User: Which surface of the target does this minibinder cover? The target is an AraC family transcriptional regulator from Streptomyces, possibly just one domain of it.

Target: MFDSPDLDLAPYGDIDMTKYVRRSYCSWNDAGQSLLVQCFAHARQVENLLLPGTSDLHLVLCTAGRAVMHVGSEGSSTRRRWTAGRLELMVPGRSTARSYVAASALSTVQVHPRTPS

Starting binder: MEELVKEFGKVIRKIIKIYRKILKKNKGPAVIDIDEIEEKDKEVKKIVRKFVELISKILKESN

Here is the predicted structure of the unmutated complex.
């Protein structure tokens, strides 16, 4: 249940949620500021999971575990390391395809903010 | 809670400023690794630490 109606979250409705178990969340919306914070436990293995781009900023903090993540976008692929404490930003409007096999149980905190510019 | 969210908004705006500089310079990737930037920039490291601190407080207060 999202209490952040100003955030563009509809594209995430197509994500295969069997790969992401939401452990907790909170949301807040006041005076043009919206914030959604979600905590996930991740599947140990994911292949070509599409994460759609939205119009909002999306920040991902790895809180536990270790994985080498392969990120595909627009015909290119990069390799990124996820370990506890690493923070990444998904650029608004850009979709990615993610593949990894985690060396240990992987968890994240994912933040969707909207603030006045 | 309102104070935490307002402080968090300030940190988010700083992060947005950082990534906008990267995008303008490079046309760049779909995902920006903030930790690679913080290795080279002590101010970014402070911003990341504050981000983590505030997220922890927000989650704790919201139960």
């Amino acid at each position: 249940m999202f209490d952040s109606p100003d955030l563009d979250l509809a594209p995430y409705g197509d994500i295969d949620m069997t790969k992401y178990v939401r452990r907790s969340y909170c949301s807040w919306n006041d005076a043009g500021q919206s914030l959604l914070v979600q905590c996930f436990a991740h599947a140990r293995q994911v292949e070509n999971l599409l994460l759609p781009g939205t119009s909002d900023l999306h920040l991902v903090l790895c809180t536990a575990g270790r994985a080498v993540m392969h990120v595909g976008s627009e015909g290119s692929s990069t390799r990124r390391r996820w370990t506890a404490g690493r923070l990444e930003l998904m650029v608004p409007g850009r979709s990615t395809a993610r593949s990894y096999v985690a060396a240990s149980a992987l968890s994240t905190v994912q933040v969707h903010p909207r603030t006045p510019s | 809670m309102e104070e935490l969210v307002k402080e968090f908004g300030k940190v988010i705006r700083k992060i947005i400023k950082i990534y906008r500089k990267i995008l303008k310079k490079n046309k760049g990737p779909a995902v920006i690794d903030i930790d690679e930037i913080e290795e080279k920039d002590k101010e970014v490291k402070k911003i990341v630490r504050k981000f983590v601190e505030l997220i922890s407080k927000i989650l704790k207060e919201s139960n």

Reply: It covers a largely hydrophobic face of the target's beta strands and nearby loops. The binder's first and third helices lie across that face, while a short binder strand and its flanking residues hydrogen-bond to the target's backbone at L87, L89 and V91. All structures and binding changes here are computed predictions, not measurements. Each design is compared with the template, the best binder up to that point.

User: The binder's S62, in the third helix, rests against the target's C26. What does S62L do?

Reply: It scores level with the template, which stays. Leucine keeps C26 and adds the target's Y25, but the extra hydrophobic contact brings no predicted gain.

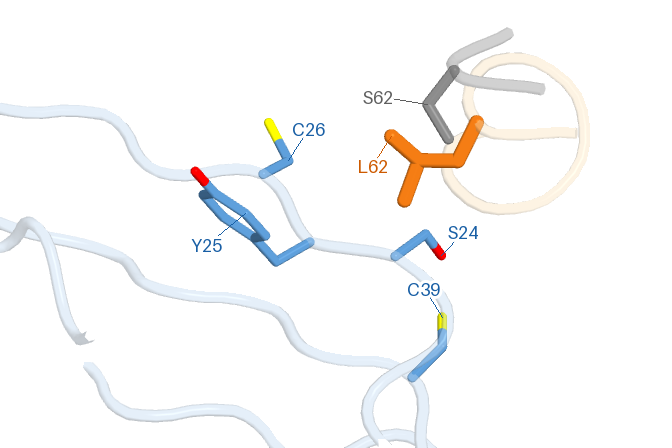
S62L near the target's Y25 and C26, with the old side chain overlaid in gray, the new one orange and target residues blue. Here and below, any dashes link polar atoms that lie close in one sampled model; the text goes by what most predictions agree on, which may be fewer bonds.

User: The binder's loop residue A30 touches the target's R94 and makes a backbone hydrogen bond with V91. What about A30N?

Reply: The prediction is essentially unchanged. Asparagine keeps those contacts, reaches the target's S73 and hydrogen-bonds to the backbone of S95. The new bond may only repay the cost of taking a polar group out of water.

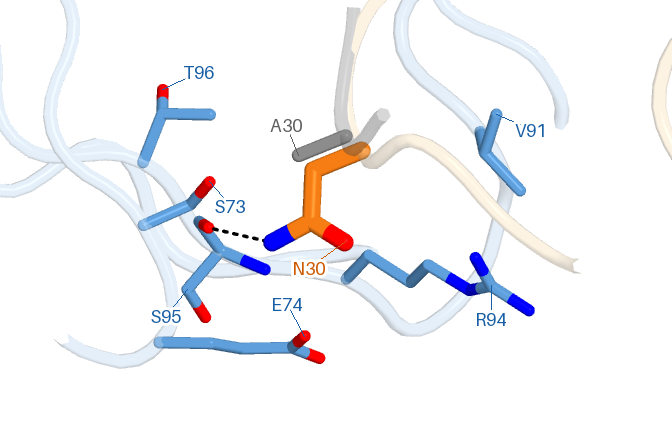
A30N with the target's S73, V91, R94 and S95.

User: V5, in the binder's first helix, leans on the target's W28. How does V5I fare?

Reply: It comes out even with the template. Isoleucine meets the same tryptophan, so either branched hydrophobic side chain seems to serve.

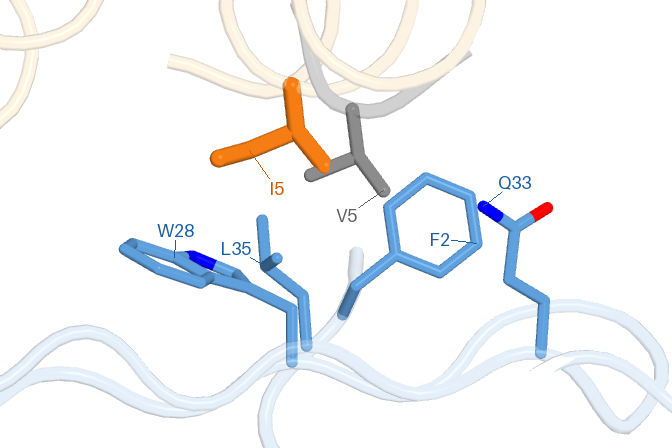
V5I beside the target's W28 and L35.

User: Back at the binder's A30, next to the target's V91 and R94, what does A30W do?

Reply: This design scores below the template. Tryptophan keeps the original contacts and spreads onto the target's V71, S73, S76 and S77. Since alanine and asparagine both do better, the bulky ring may suit this rather polar spot poorly.

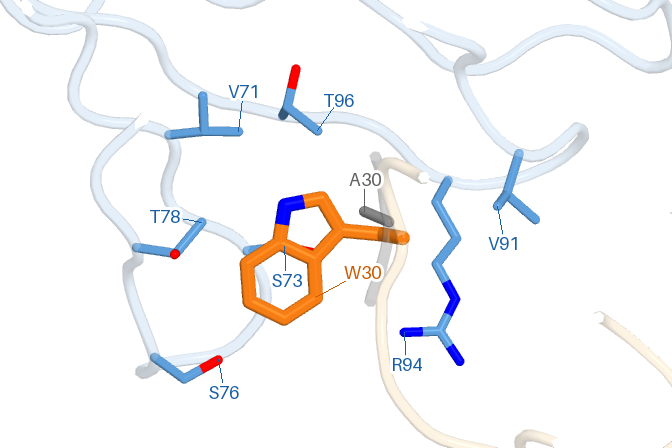
A30W among the target's V71, S73, S76, V91 and R94.

User: The binder's D35, in the second helix, lies against the target's R86 and hydrogen-bonds to the backbone of L87. What happens with D35S?

Reply: It comes out far ahead in the prediction and becomes the template. Serine keeps both interactions and adds a backbone-to-backbone hydrogen bond with L87. The binder's E39 also gains a salt bridge with the target's R86. The smaller side chain probably lets the two backbones draw together.

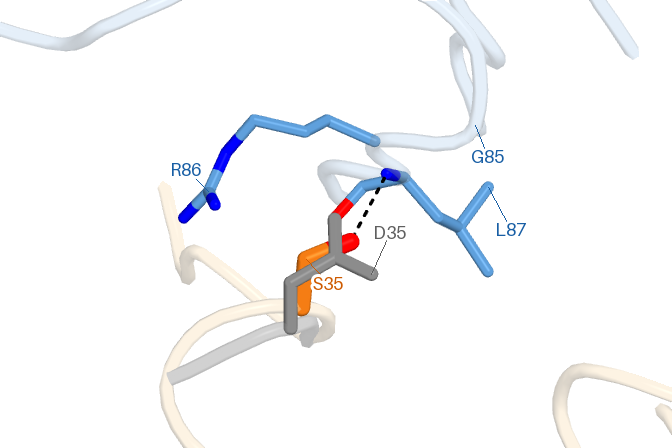
D35S beside the target's G85, R86 and L87.

User: G9, in the binder's first helix, only grazes the target's T115. What about G9M?

Reply: The design scores above the template and replaces it, so D35S+G9M is carried forward. Methionine reaches the target's L35 and P113, plausibly filling a hydrophobic space that glycine leaves empty. It also favors a helix more than glycine does.

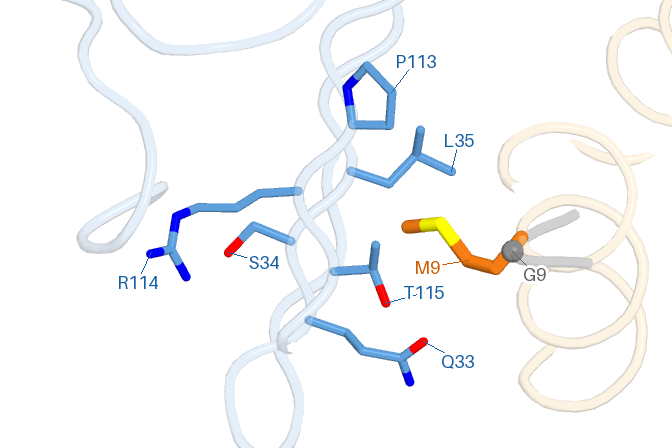
G9M with the target's L35, P113 and T115.

User: The binder's I34 contacts the target's L87 and L89, with a backbone hydrogen bond to L87. What does I34L change?

Reply: Very little in the prediction, so isoleucine stays. Leucine makes the same contacts, suggesting that the exact branching matters little here.

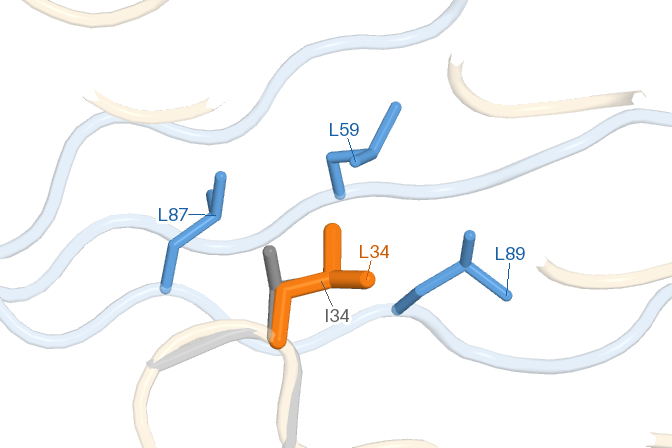
I34L with the target's L59, L87 and L89.

User: I37, in the binder's second helix, has no consistent contact with the target. And I37L?

Reply: It ties with the template. Leucine also stays off the target, as expected for a conservative substitution away from the interface.

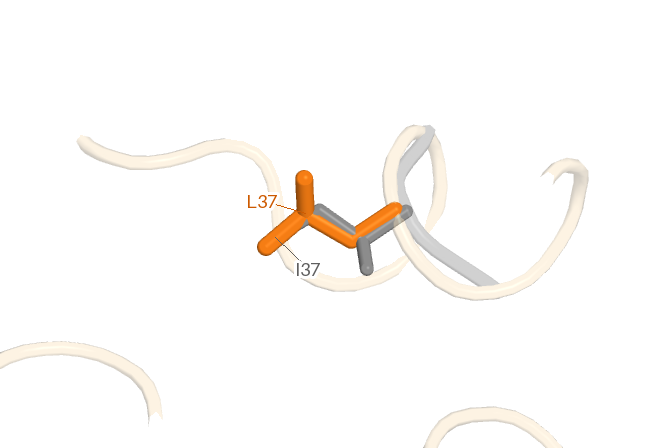
I37L, with no target residue close enough to draw.

User: The binder's M1 just brushes the target's W28. How does M1L do?

Reply: It comes out behind in the prediction. Leucine lies against the target's D30, an unpromising partner for a hydrocarbon side chain, though that alone hardly explains the drop.

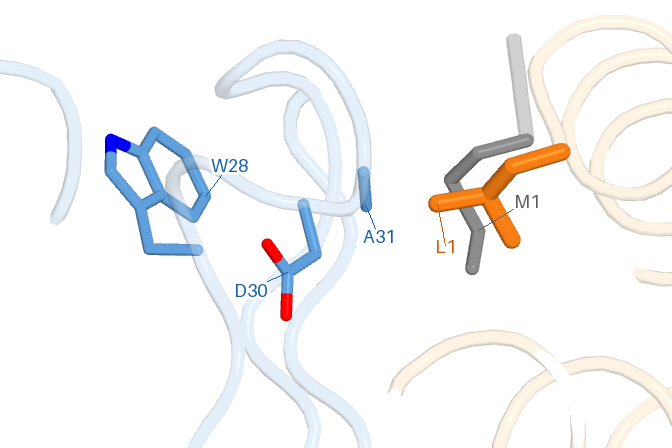
M1L near the target's W28, D30 and A31.

User: In the template, the binder's I15 touches the target's L59 from the first helix. What about I15R?

Reply: That scores below the template. Arginine finds no lasting partner, and the binder shifts, with its V5 leaving the target's W28 and L35. A charged group is probably unwelcome against this hydrophobic face.

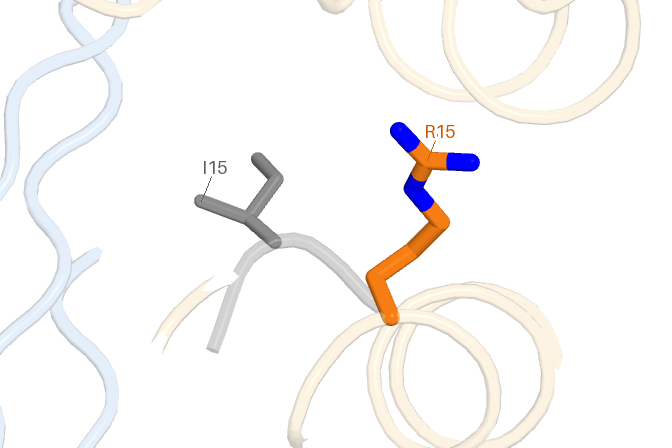
I15R with the old binder overlaid on the new pose and no target residue close enough to draw.

User: The binder's M9 sits against the target's L35 and P113. What happens with M9V?

Reply: The design falls behind in the prediction. Valine loses both contacts and only skims the target's Q33. It is probably too short to bridge the gap, and it is also a poorer helix former.

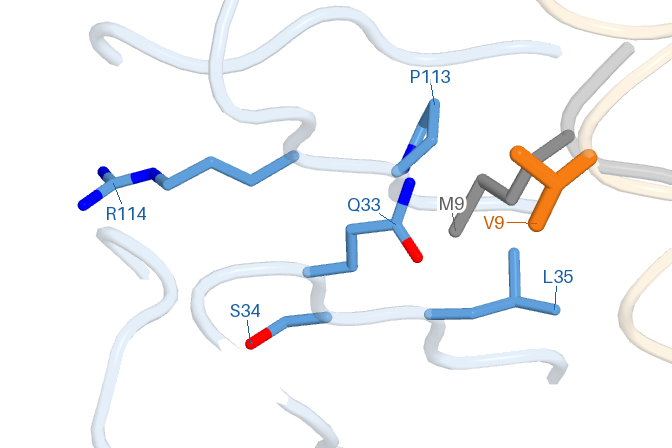
M9V with the target's Q33, L35 and P113.

User: Y19, in the binder's first helix, covers the target's L57, L89 and P92. What does Y19L do?

Reply: It scores about the same, and the template is kept. Leucine retains only a faint contact with L89, so the ring's broad coverage appears to be dispensable.

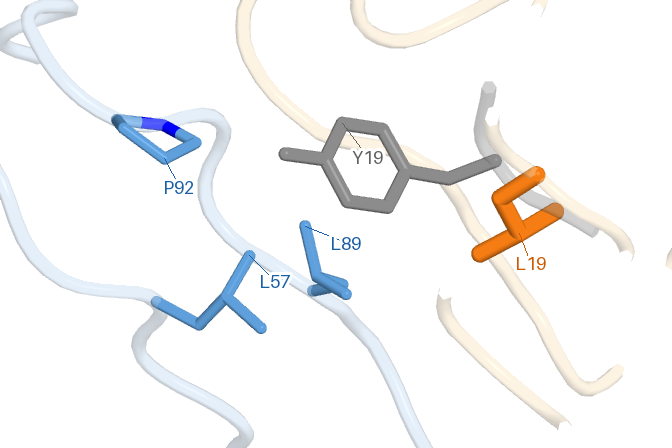
Y19L facing the target's L57, L89 and P92.

User: The binder's S35 touches the target's R86 and hydrogen-bonds to the backbone of L87. How about S35Q?

Reply: Glutamine comes out behind serine in the prediction. It still touches R86, but the bonds to L87 disappear, as does the salt bridge from the binder's E39. The longer side chain likely holds the backbones apart.

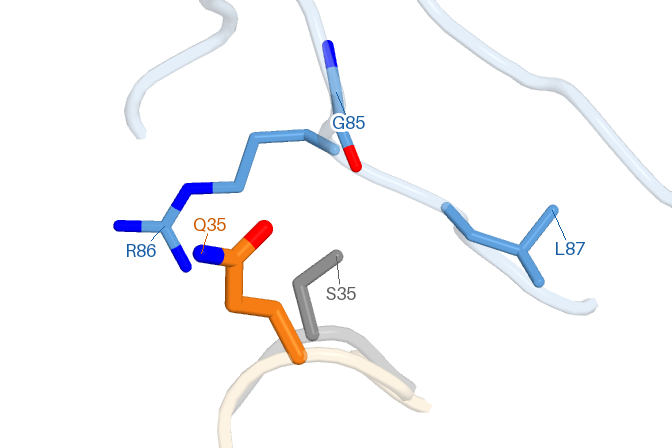
S35Q next to the target's R86 and L87.

User: F8, in the binder's first helix, rests on the target's L35 and V111. What does F8D do?

Reply: It scores far below the template. Aspartate makes no stable contact, and the binder moves, pulling its V5 off the target's W28 and L35. The likely cause is trading a large hydrophobic anchor for a charge that is costly to bury.

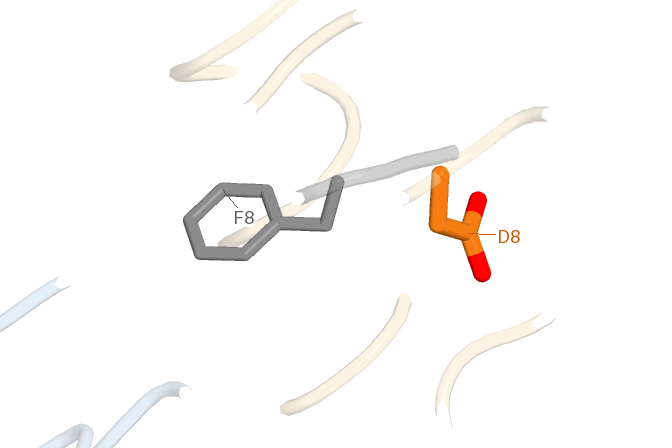
F8D with the old binder overlaid on the new pose and no target residue close enough to draw.

User: Returning to the binder's S35, which meets the target's R86 and bonds to L87, what about S35W?

Reply: This one scores below the template. Like glutamine, tryptophan keeps R86 but loses the L87 bonds, and the salt bridge from the binder's E39 goes too. That supports the idea that this position needs a small side chain.

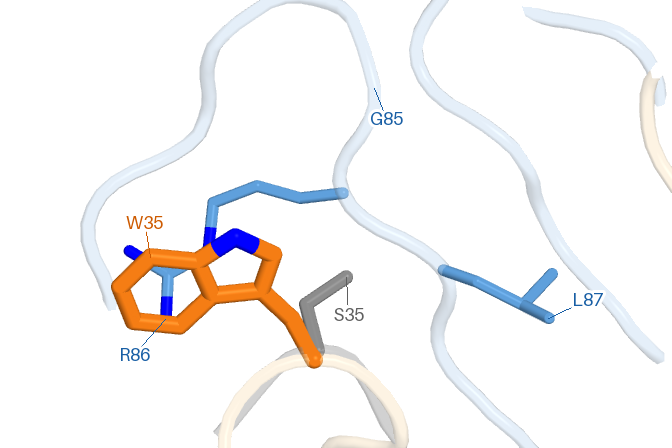
S35W alongside the target's G85, R86 and L87.

User: I58, in the binder's third helix, lightly touches the target's C26 and L35. What comes of I58V?

Reply: It comes out behind in the prediction. Valine just grazes C26, and the binder's I55 loses the target's V37 while gaining V109. The shorter side chain may unsettle the helix's packing, but such slight contacts leave the cause uncertain.

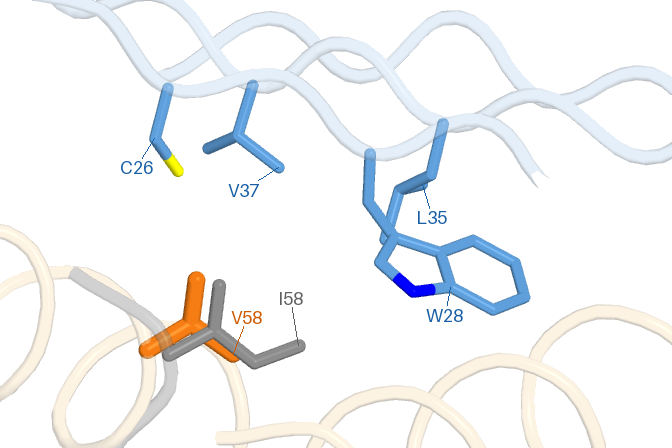
I58V with the target's C26, W28, L35 and V37.

User: The binder's S62 still sits against the target's C26. What about S62K?

Reply: Lysine scores below serine. It leaves C26 and only approaches the target's D30, forming no salt bridge, while the binder's M9 loses the target's L35. As leucine is tolerated here, the charge seems a likelier problem than size.

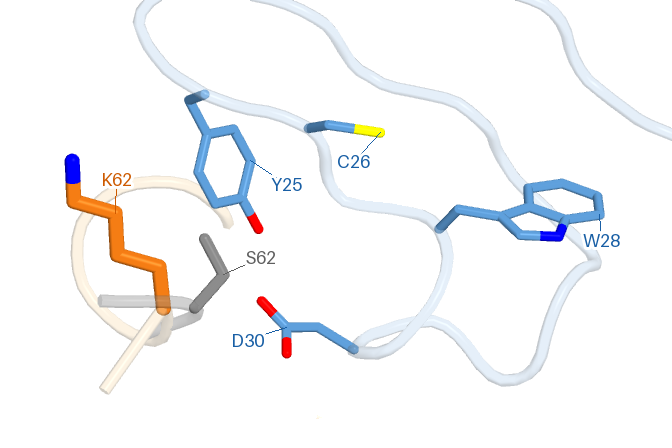
S62K near the target's Y25, C26, W28 and D30.

User: F51, in the binder's third helix, nestles among the target's L59, L61, L87 and V111. How does F51H fare?

Reply: It lands far behind in the prediction. Histidine keeps only a weak touch on the target's L59, and the binder's V5 and M9 lose contacts too. A smaller, polar ring probably cannot satisfy this hydrophobic pocket.

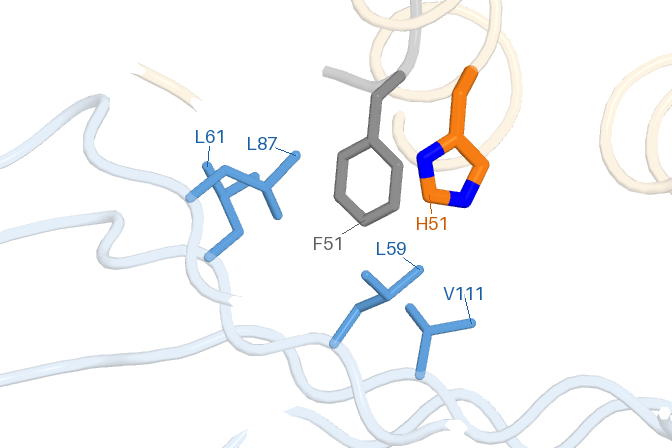
F51H among the target's L59, L61, L87 and V111.

User: And at the binder's M9, against the target's L35 and P113, what does M9L do?

Reply: It scores on a par with the template, so methionine stays. Leucine contacts the target's W28 and Q33 instead, and the binder's R13 gains a hydrogen bond to Q33. Unlike glycine or valine, it seems long enough to find useful packing.

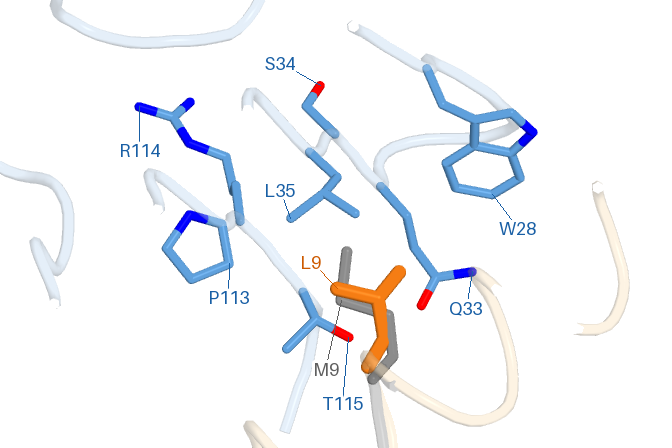
M9L with the target's W28, Q33, L35 and P113.

User: Which design is best overall?

Reply: D35S+G9M, which comes out far ahead of the starting binder and has a confidently predicted interface.

Best binder: MEELVKEFMKVIRKIIKIYRKILKKNKGPAVIDISEIEEKDKEVKKIVRKFVELISKILKESN

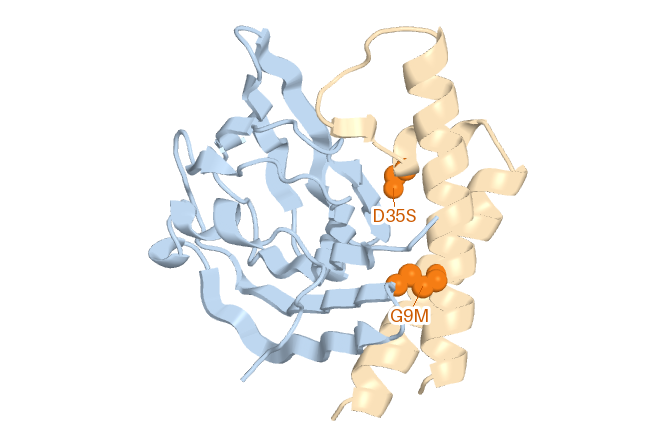
The whole final complex, with the target pale blue, the binder pale orange and the substituted side chains as orange spheres.

User: So what does this target want from a binder?

Reply: The predictions favor large hydrophobic anchors at binder positions 8 and 51, where phenylalanines cover the target's L35, L59, L61, L87 and V111. Around them, they favor methionine or leucine at binder position 9 and isoleucine at 15 and 58.

They also favor close backbone pairing with the target's L87, L89 and V91. Serine is the best residue tried at binder position 35, probably because it is small and can hydrogen-bond. Binder positions 5, 19, 34 and 37 accept the hydrophobic alternatives tried, with no predicted gain.

On the binder, the predictions argue against charge at 8, 15 and 62, a polar ring at 51, bulk at 30 or 35, glycine or valine at 9, and leucine in place of M1. Extra contacts at the rim do not by themselves improve predicted binding.